How does a small protein grip a sheet of greasy and aromatic side chains bordered by acids and exposed backbone? That is the problem posed by this site on a metallo-beta-lactamase domain-containing protein from Gammaproteobacteria.

The target: MSVRTEDGLSEDGATVTTIWGNGELGVTGIGVPHGDVPTIGYRVDYGELSVAFSSDQNGSNEAFVEFVKDVDYLVIHMAGNENSTGVIANLHAKPSVWGQMATASNAGHVIVSHIATSDQNQLDENLSILAENYSGPVTVASDLMCVDVR

The starting design, an 85-residue minibinder: MELTDEELEALARAVADDPAAAREVRRSLAEEPNVLVIDRDGPRPAGPNPRYLVIDLGDEPAVVRLSDPDDDDDRLEIVLVDLNL

Modelled complex:
């Protein structure tokens, strides 16, 4: 039997819900747009350190920018390409949109994960477009990569 | 309980490799007071001071390891699972 987070889910993606808190650790969530699939972005604050996880989303929720404002690390899912259309564009943000959101939120470092393309040239193009829109450091995730947020 | 780097890797891989095993691992971890499991259905019960967060991002889990609250320096480590790599 699974238990749903009634406090963290919002179809409009404007409601930020506290999932956990104990004074030093804070975990919050916000609904993000991913077609008909209920999806949540997460933010973890620990002392002065912070990381956010975009989850799968198309990047159209402006409230997400405020939700991840000033986060040390923003982990994004890069399943869309800049020329994506139709279903993929409705489900996944383009690289330019991720760069714009990371810049608007003042994210300190972007980690690119959930990479759908197996074509290195396509990945390089996606990263180049992201870098045209975001001047901060970018790390491409590998399976089981460990990142120290200090 | 503290998880070693190898145990964190095993946890992340178990969650990624088999949805049925992932459900059983999540159930077992919900009984551990140091581990907070979060997915879109909600957080599992945990003790007052979790040291590990297991966040289900759909096909791709993430594990966040927190430093001991008694340590002088806060530390936060992310272990990412990316099935497409």
């Amino acid at each position: 039997m699974s238990v749903r987070t009634e406090d963290g889910l919002s179809e409009d993606g404007a409601t930020v819900t506290t999932i956990w808190g104990n004074g030093e650790l804070g975990v919050t969530g916000i609904g993000v747009p991913h077609g008909d699939v209920p999806t949540i972005g997460y933010r973890v604050d620990y002392g002065e350190l912070s990381v956010a996880f975009s989850s799968d989303q198309n990047g159209s929720n402006e409230a997400f920018v405020e939700f991840v404002k000033d986060v040390d690390y923003l982990v994004i899912h890069m399943a869309g390409n800049e020329n994506s259309t139709g279903v993929i564009a409705n489900l996944h943000a383009k690289p330019s949109v991720w760069g714009q959101m990371a810049t608007a939120s003042n994210a300190g470092h972007v980690i690119v994960s959930h990479i759908a393309t197996s074509d290195q040239n396509q990945l390089d193009e996606n990263l180049s477009i992201l870098a045209e829109n975001y001047s901060g450091p970018v790390t491409v995730a590998s399976d089981l990569m460990c990142v120290d947020v200090r | 309980m503290e998880l070693t780097d190898e145990e964190l890797e095993a946890l992340a891989r178990a969650v990624a490799d088999d949805p049925a095993a992932a459900r059983e691992v999540r159930r077992s971890l919900a009984e551990e007071p140091n581990v907070l499991v979060i997915d879109r259905d909600g957080p599992r019960p945990a003790g007052p001071n979790p040291r590990y967060l297991v966040i289900d991002l759909g096909d791709e889990p993430a594990v966040v390891r927190l430093s001991d609250p008694d340590d002088d320096d806060d530390r936060l480590e992310i272990v990412l699972v990316d099935l497409n790599l």

All structures here are modelled, and every effect on binding is computed from how a predicted interface is rated, with nothing measured. Each trial makes two replacements in the binder and is compared with the incumbent, the best design so far.

What happens with R40Q and D74T? Both are in binder loops: R40 skims the target around P38, while D74 rests on the target's Y46, near the like charge of its E24. The prediction comes out about level, and the incumbent stays. Q40 hydrogen-bonds to the backbone of target P38 and T74 keeps the tyrosine contact, but removing the charge pairing brings no evident gain.

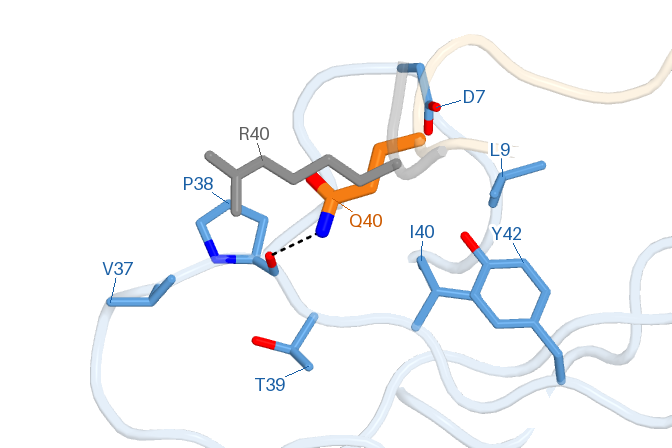
R40Q near target P38, I40 and Y42, with the old side chain gray, the new one orange and target residues blue. Throughout, dashed lines are the polar contacts of just the one model drawn; the discussion ignores those that don't recur across predictions.

How do D41N and V64H fare? Loop residue D41 grazes the target's N-terminus, and V64, on the binder's third strand, packs against target F53. The variant comes out far behind in the prediction. It has no reliable pose to inspect, though a polar histidine against a greasy phenylalanine is the likelier problem.

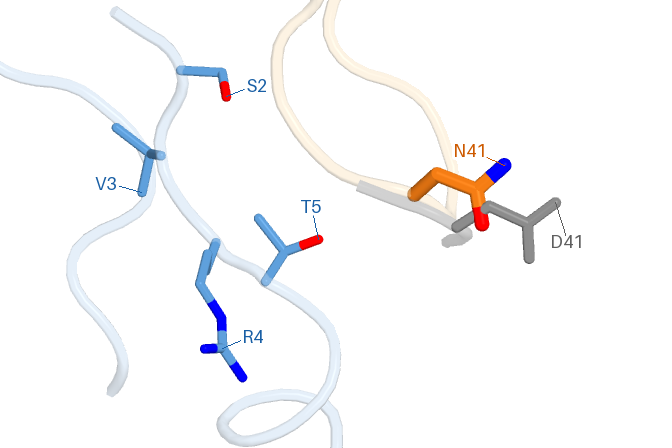
D41N beside target S2, V3, R4 and T5.

What about neutralizing two loop acids with E60Q and D68N? E60 lies against target H114 and hydrogen-bonds to it, while D68 only brushes target Y46. The prediction hardly moves, so neither is kept. Q60 retains the packing without the hydrogen bond, which suggests that bond is dispensable.

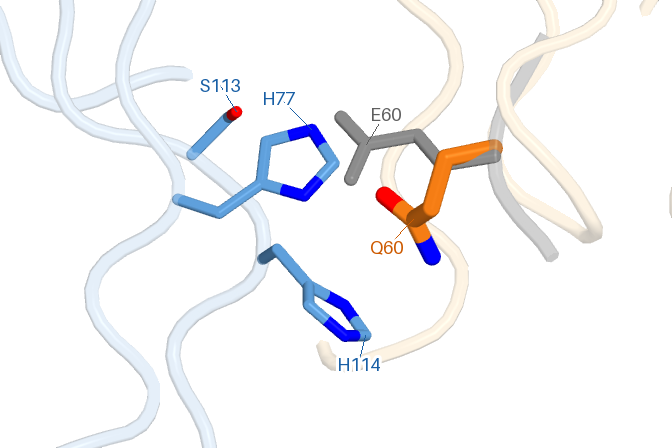
E60Q with target H77, S113 and H114.

Where do P69D and V79Y lead? P69 sits in a loop at the fringe of target E24 and Y46, and V79, on the fourth strand, touches target L144 and C146. The result is roughly a tie, leaving the incumbent in place. D69 has no steady contact and Y79 packs only on C146, so the larger ring seems tolerated without adding grip.

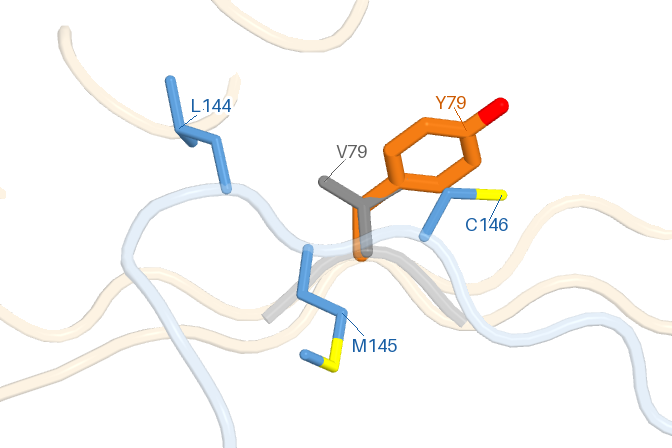
V79Y alongside target L144, M145 and C146.

What do D39I and A62E do? The loop backbone at D39 hydrogen-bonds to target Y42, and A62, on the third strand, meets target F53. This pair falls far behind in the prediction. No dependable pose emerges. Burying a carboxylate against F53 would be costly, although isoleucine could also upset the loop.

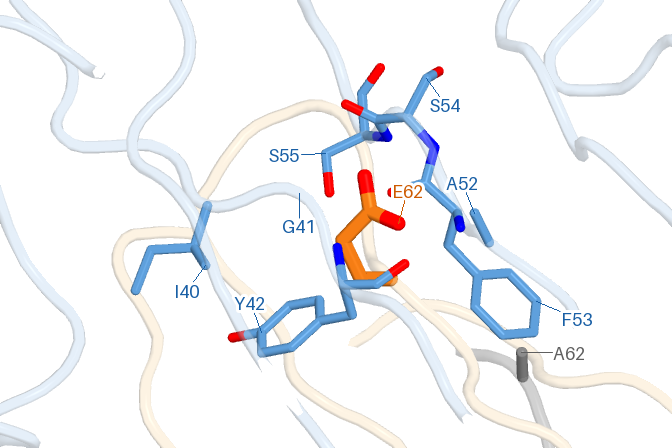
A62E laid onto the earlier design's pose, near target Y42, F53 and S55.

How does the interface respond to L36F and L66E? L36, on the first strand, leans on target W20, while L66, on the third, covers target L25 and Y46. The prediction puts the variant far behind. The model cannot place it with confidence. Glutamate may spoil a hydrophobic patch, phenylalanine may crowd the tryptophan, or both.

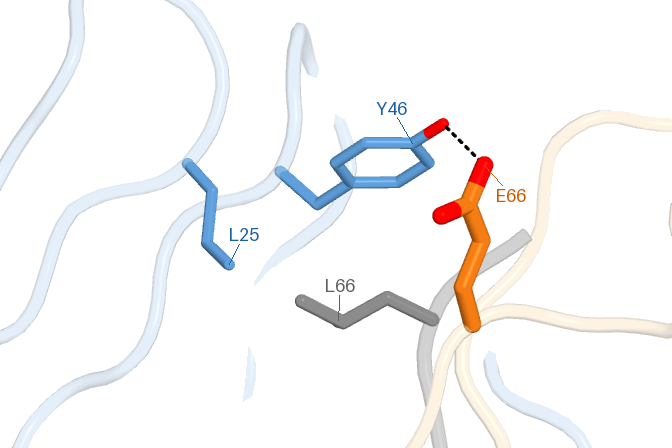
L66E next to target L25 and Y46.

What comes of P45A and D59N? Neither loop residue has a steady contact with the target. The variant comes out ahead in the prediction and becomes the incumbent. A45 now packs on target W20, N59 still makes no steady contact, and binder R40 gains a salt bridge to target E11 and a backbone hydrogen bond to target L9. Losing proline's rigid ring may let the loop settle closer, though the two replacements cannot be separated.

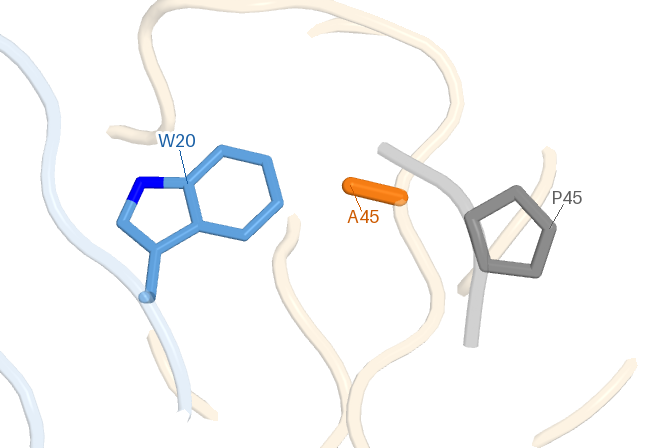
P45A with target W20.

How about A14R and E77S? A14, in the first helix, has no lasting target contact. E77, on the fourth strand, lies against target C146 and D148, putting two acids close together. The prediction places this pair ahead, and both are carried forward. S77 hydrogen-bonds to D148, while R14 makes no steady contact. Trading repulsion for a hydrogen bond is a plausible explanation, though arginine's charge might also help on this acidic target.

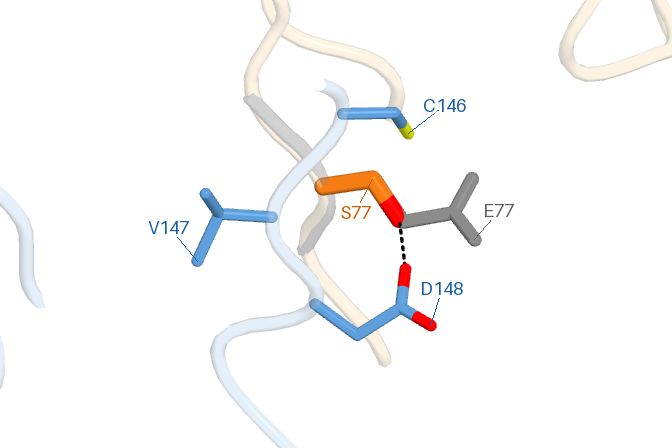
E77S beside target C146, V147 and D148.

What follows from D56R and D74E? D56, on the second strand, just reaches target Y42, and D74 still sits on target Y46 near E24. The design ends up far behind in the prediction. R56 remains peripheral. E74 stays near E24, gives up the tyrosine and makes a backbone hydrogen bond to target R150. Elsewhere, binder R13 loses a salt bridge to target D143. These scattered losses may add up, but they do not single out either replacement.

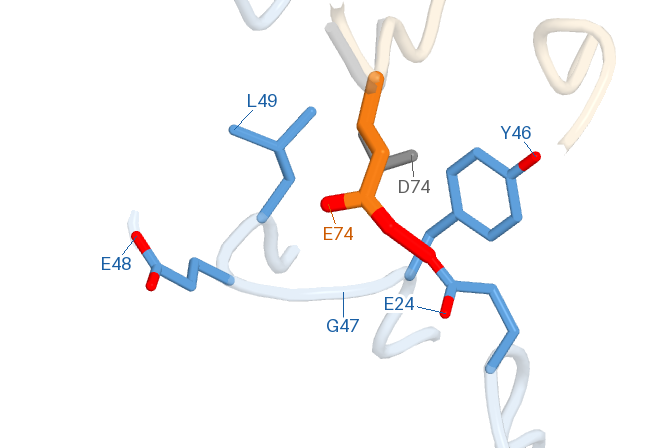
D74E near target E24, Y46 and L49.

What is the effect of L36I and L53W? L36 touches target W20, and L53, on the second strand, fits against target L25 and V44. In the prediction, the pair trails far behind. It yields no trustworthy pose. Both replacements are hydrophobic, so shape is the likely issue: tryptophan is much bulkier than leucine, and isoleucine branches closer to the backbone.

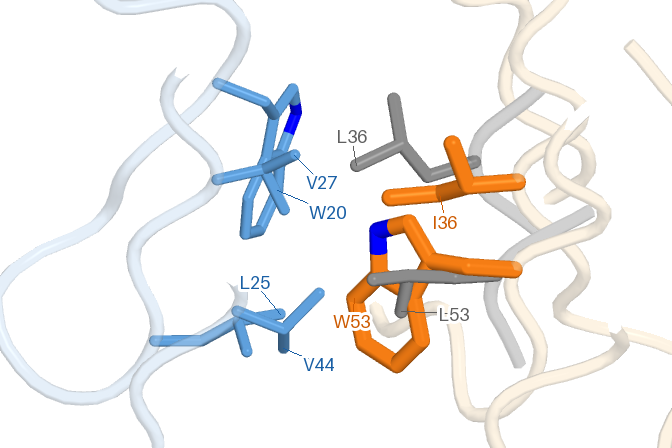
L53W and L36I among target W20, L25, V27 and V44.

How do P50Q and L76Y compare with the incumbent? Loop residue P50 rests on target W20. L76, on the fourth strand, nestles among target L49, V51 and V149 and pairs its backbone with V149. They come out behind in the prediction. Q50 keeps W20 and hydrogen-bonds to target N22, but Y76 lies against target E24 and Y46 instead of the old cluster. The ring may not fit there, and the backbone bond to V149 is also gone.

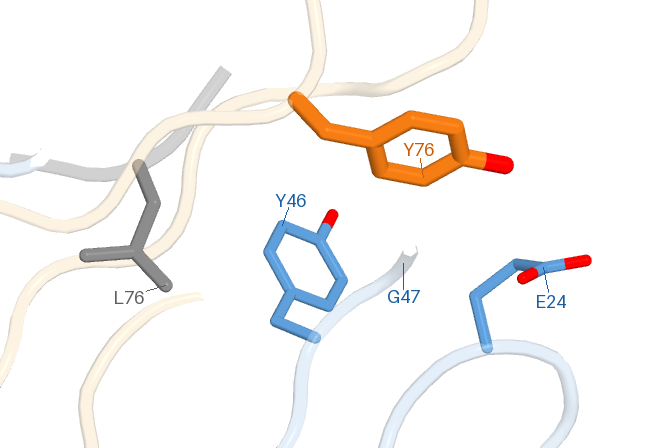
L76Y near target E24, Y46 and G47, with the old binder laid onto the new pose.

What happens with L11A and V63F? L11 is in the first helix and V63 on the third strand, and neither steadily touches the target. This variant moves ahead in the prediction and takes over as incumbent. The new residues also lack steady target contacts. Elsewhere, binder E60 and S67 gain hydrogen bonds to target H77 and Y46, while several other contacts disappear. The contacts offer no clear explanation, and the binder's internal packing may be responsible.

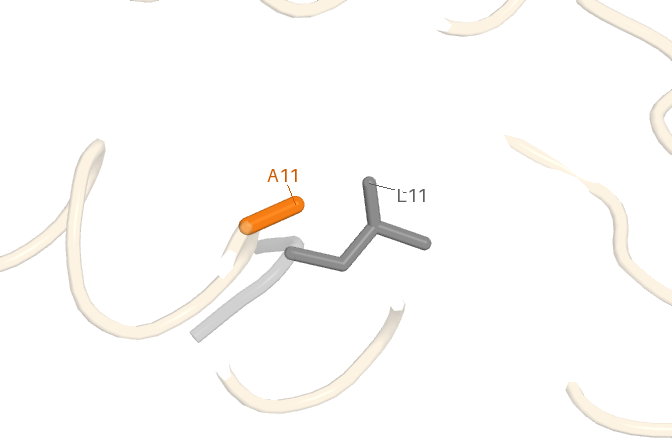
L11A, with no target residue close enough to be drawn.

What do A62V and N84Q bring? A62 meets target F53, and N84, in the binder's tail, grazes target I115. The prediction is essentially unchanged, and the incumbent holds. V62 still packs on F53, and Q84 has no steady contact. Position 62 apparently has room for a slightly larger nonpolar side chain, consistent with charge or length being the trouble with glutamate.

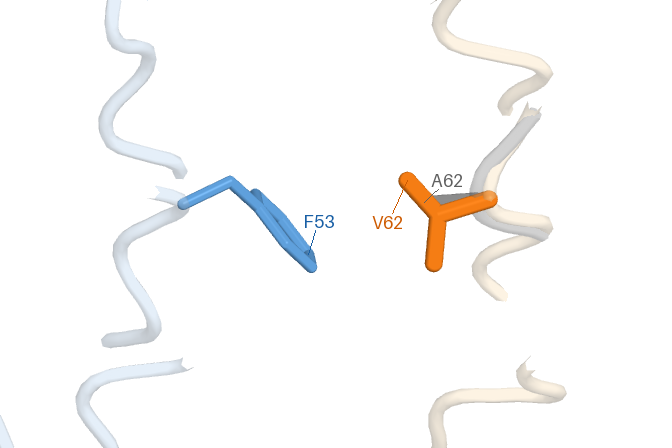
A62V against target F53.

Where do L76K and L83H land? L76 occupies the target's L49, V51 and V149 cluster, while L83, in the tail, lightly touches target D143. They land behind in the prediction. H83 stays marginal. K76 keeps the backbone bond to V149 and packs on target Y46 and L49, but loses its packing on both valines. Tyrosine lost those too, which suggests that filling this hollow matters.

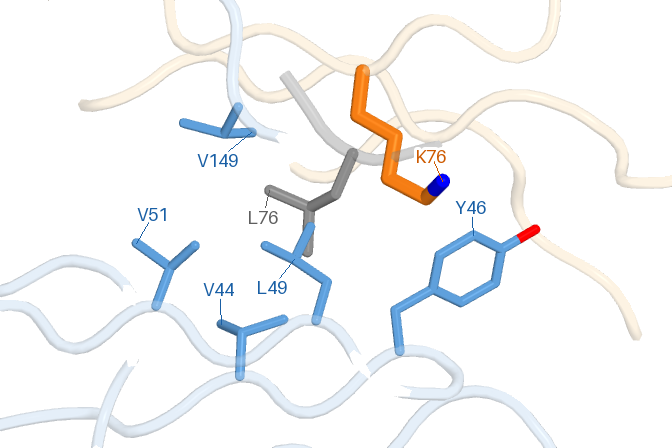
L76K among target Y46, L49, V51 and V149.

What results from A45L and L57R? Both are loop positions, with A45 on target W20 and L57 on target Y42, F53 and H77. The variant comes out far behind in the prediction. L45 keeps the tryptophan contact. R57 hydrogen-bonds to target H77 and S113 but leaves Y42 and F53. Those polar bonds probably cannot repay the lost hydrophobic cover, although the larger residue at 45 may also disturb its loop.

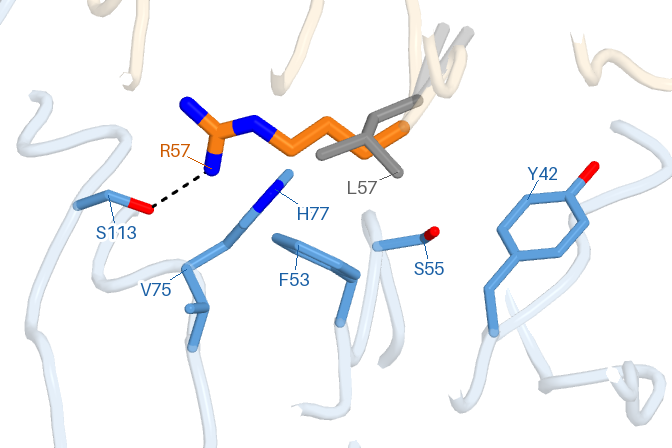
L57R near target Y42, F53, H77 and S113.

What about P43A and D74V? Loop residue P43 packs on target I19, and D74 remains on target Y46 beside E24. The prediction calls it about even, so the incumbent stands. A43 only skims I19 and the target's N-terminus, while V74 keeps Y46. As with threonine, removing the acid at 74 shows no clear benefit.

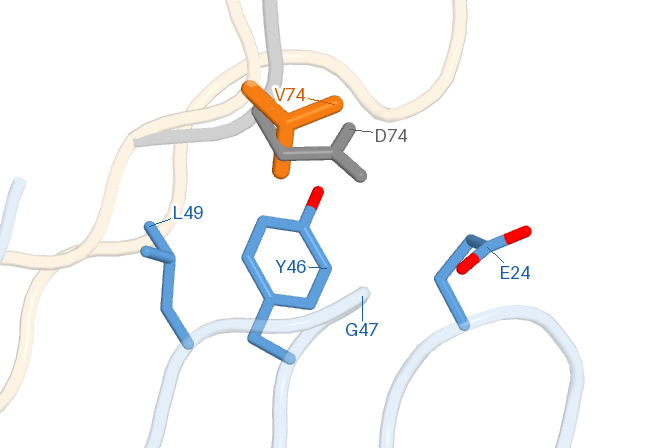
D74V with target E24, Y46, G47 and L49.

The best design overall carries L11A, A14R, P45A, D59N, V63F and E77S. It comes out far ahead of the start in the prediction, with a confidently modelled interface.

Its sequence: MELTDEELEAAARRVADDPAAAREVRRSLAEEPNVLVIDRDGPRAAGPNPRYLVIDLGNEPAFVRLSDPDDDDDRLSIVLVDLNL

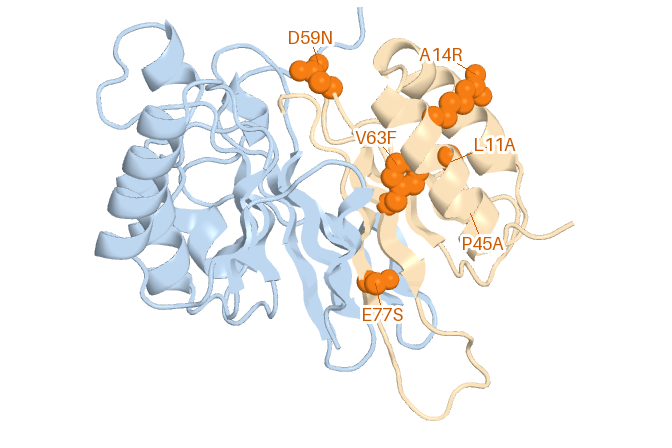
The final complex, with the target pale blue, the binder pale orange and side chains that differ from the start as orange spheres.

For this target, the predictions favor a well-fitted hydrophobic face. Binder I38, I55, L57, A62, V64 and I78 cover the region around target Y42 and F53, with alanine or valine acceptable at 62. Binder L53 and L66 cover target L25, and L76 fills the hollow at target L49, V51 and V149. Around target W20, the favored design keeps L36 and P50 and has a small alanine at 45. The backbone of binder residues 76, 78 and 80 pairs with the target's edge from L144 to V149, and a small neutral hydrogen-bonding residue at 77 appears to suit target D148.

Because replacements came in pairs, individual preferences remain inferences. Even so, the predictions argue against charged or polar side chains at binder positions 57, 62, 64 and 66, and against replacing the leucines at 36, 53 and 76 with the shapes tried here. Positions 60, 74 and 79 look more forgiving, and positions with no target contact deserve attention, since one predicted gain comes from those alone.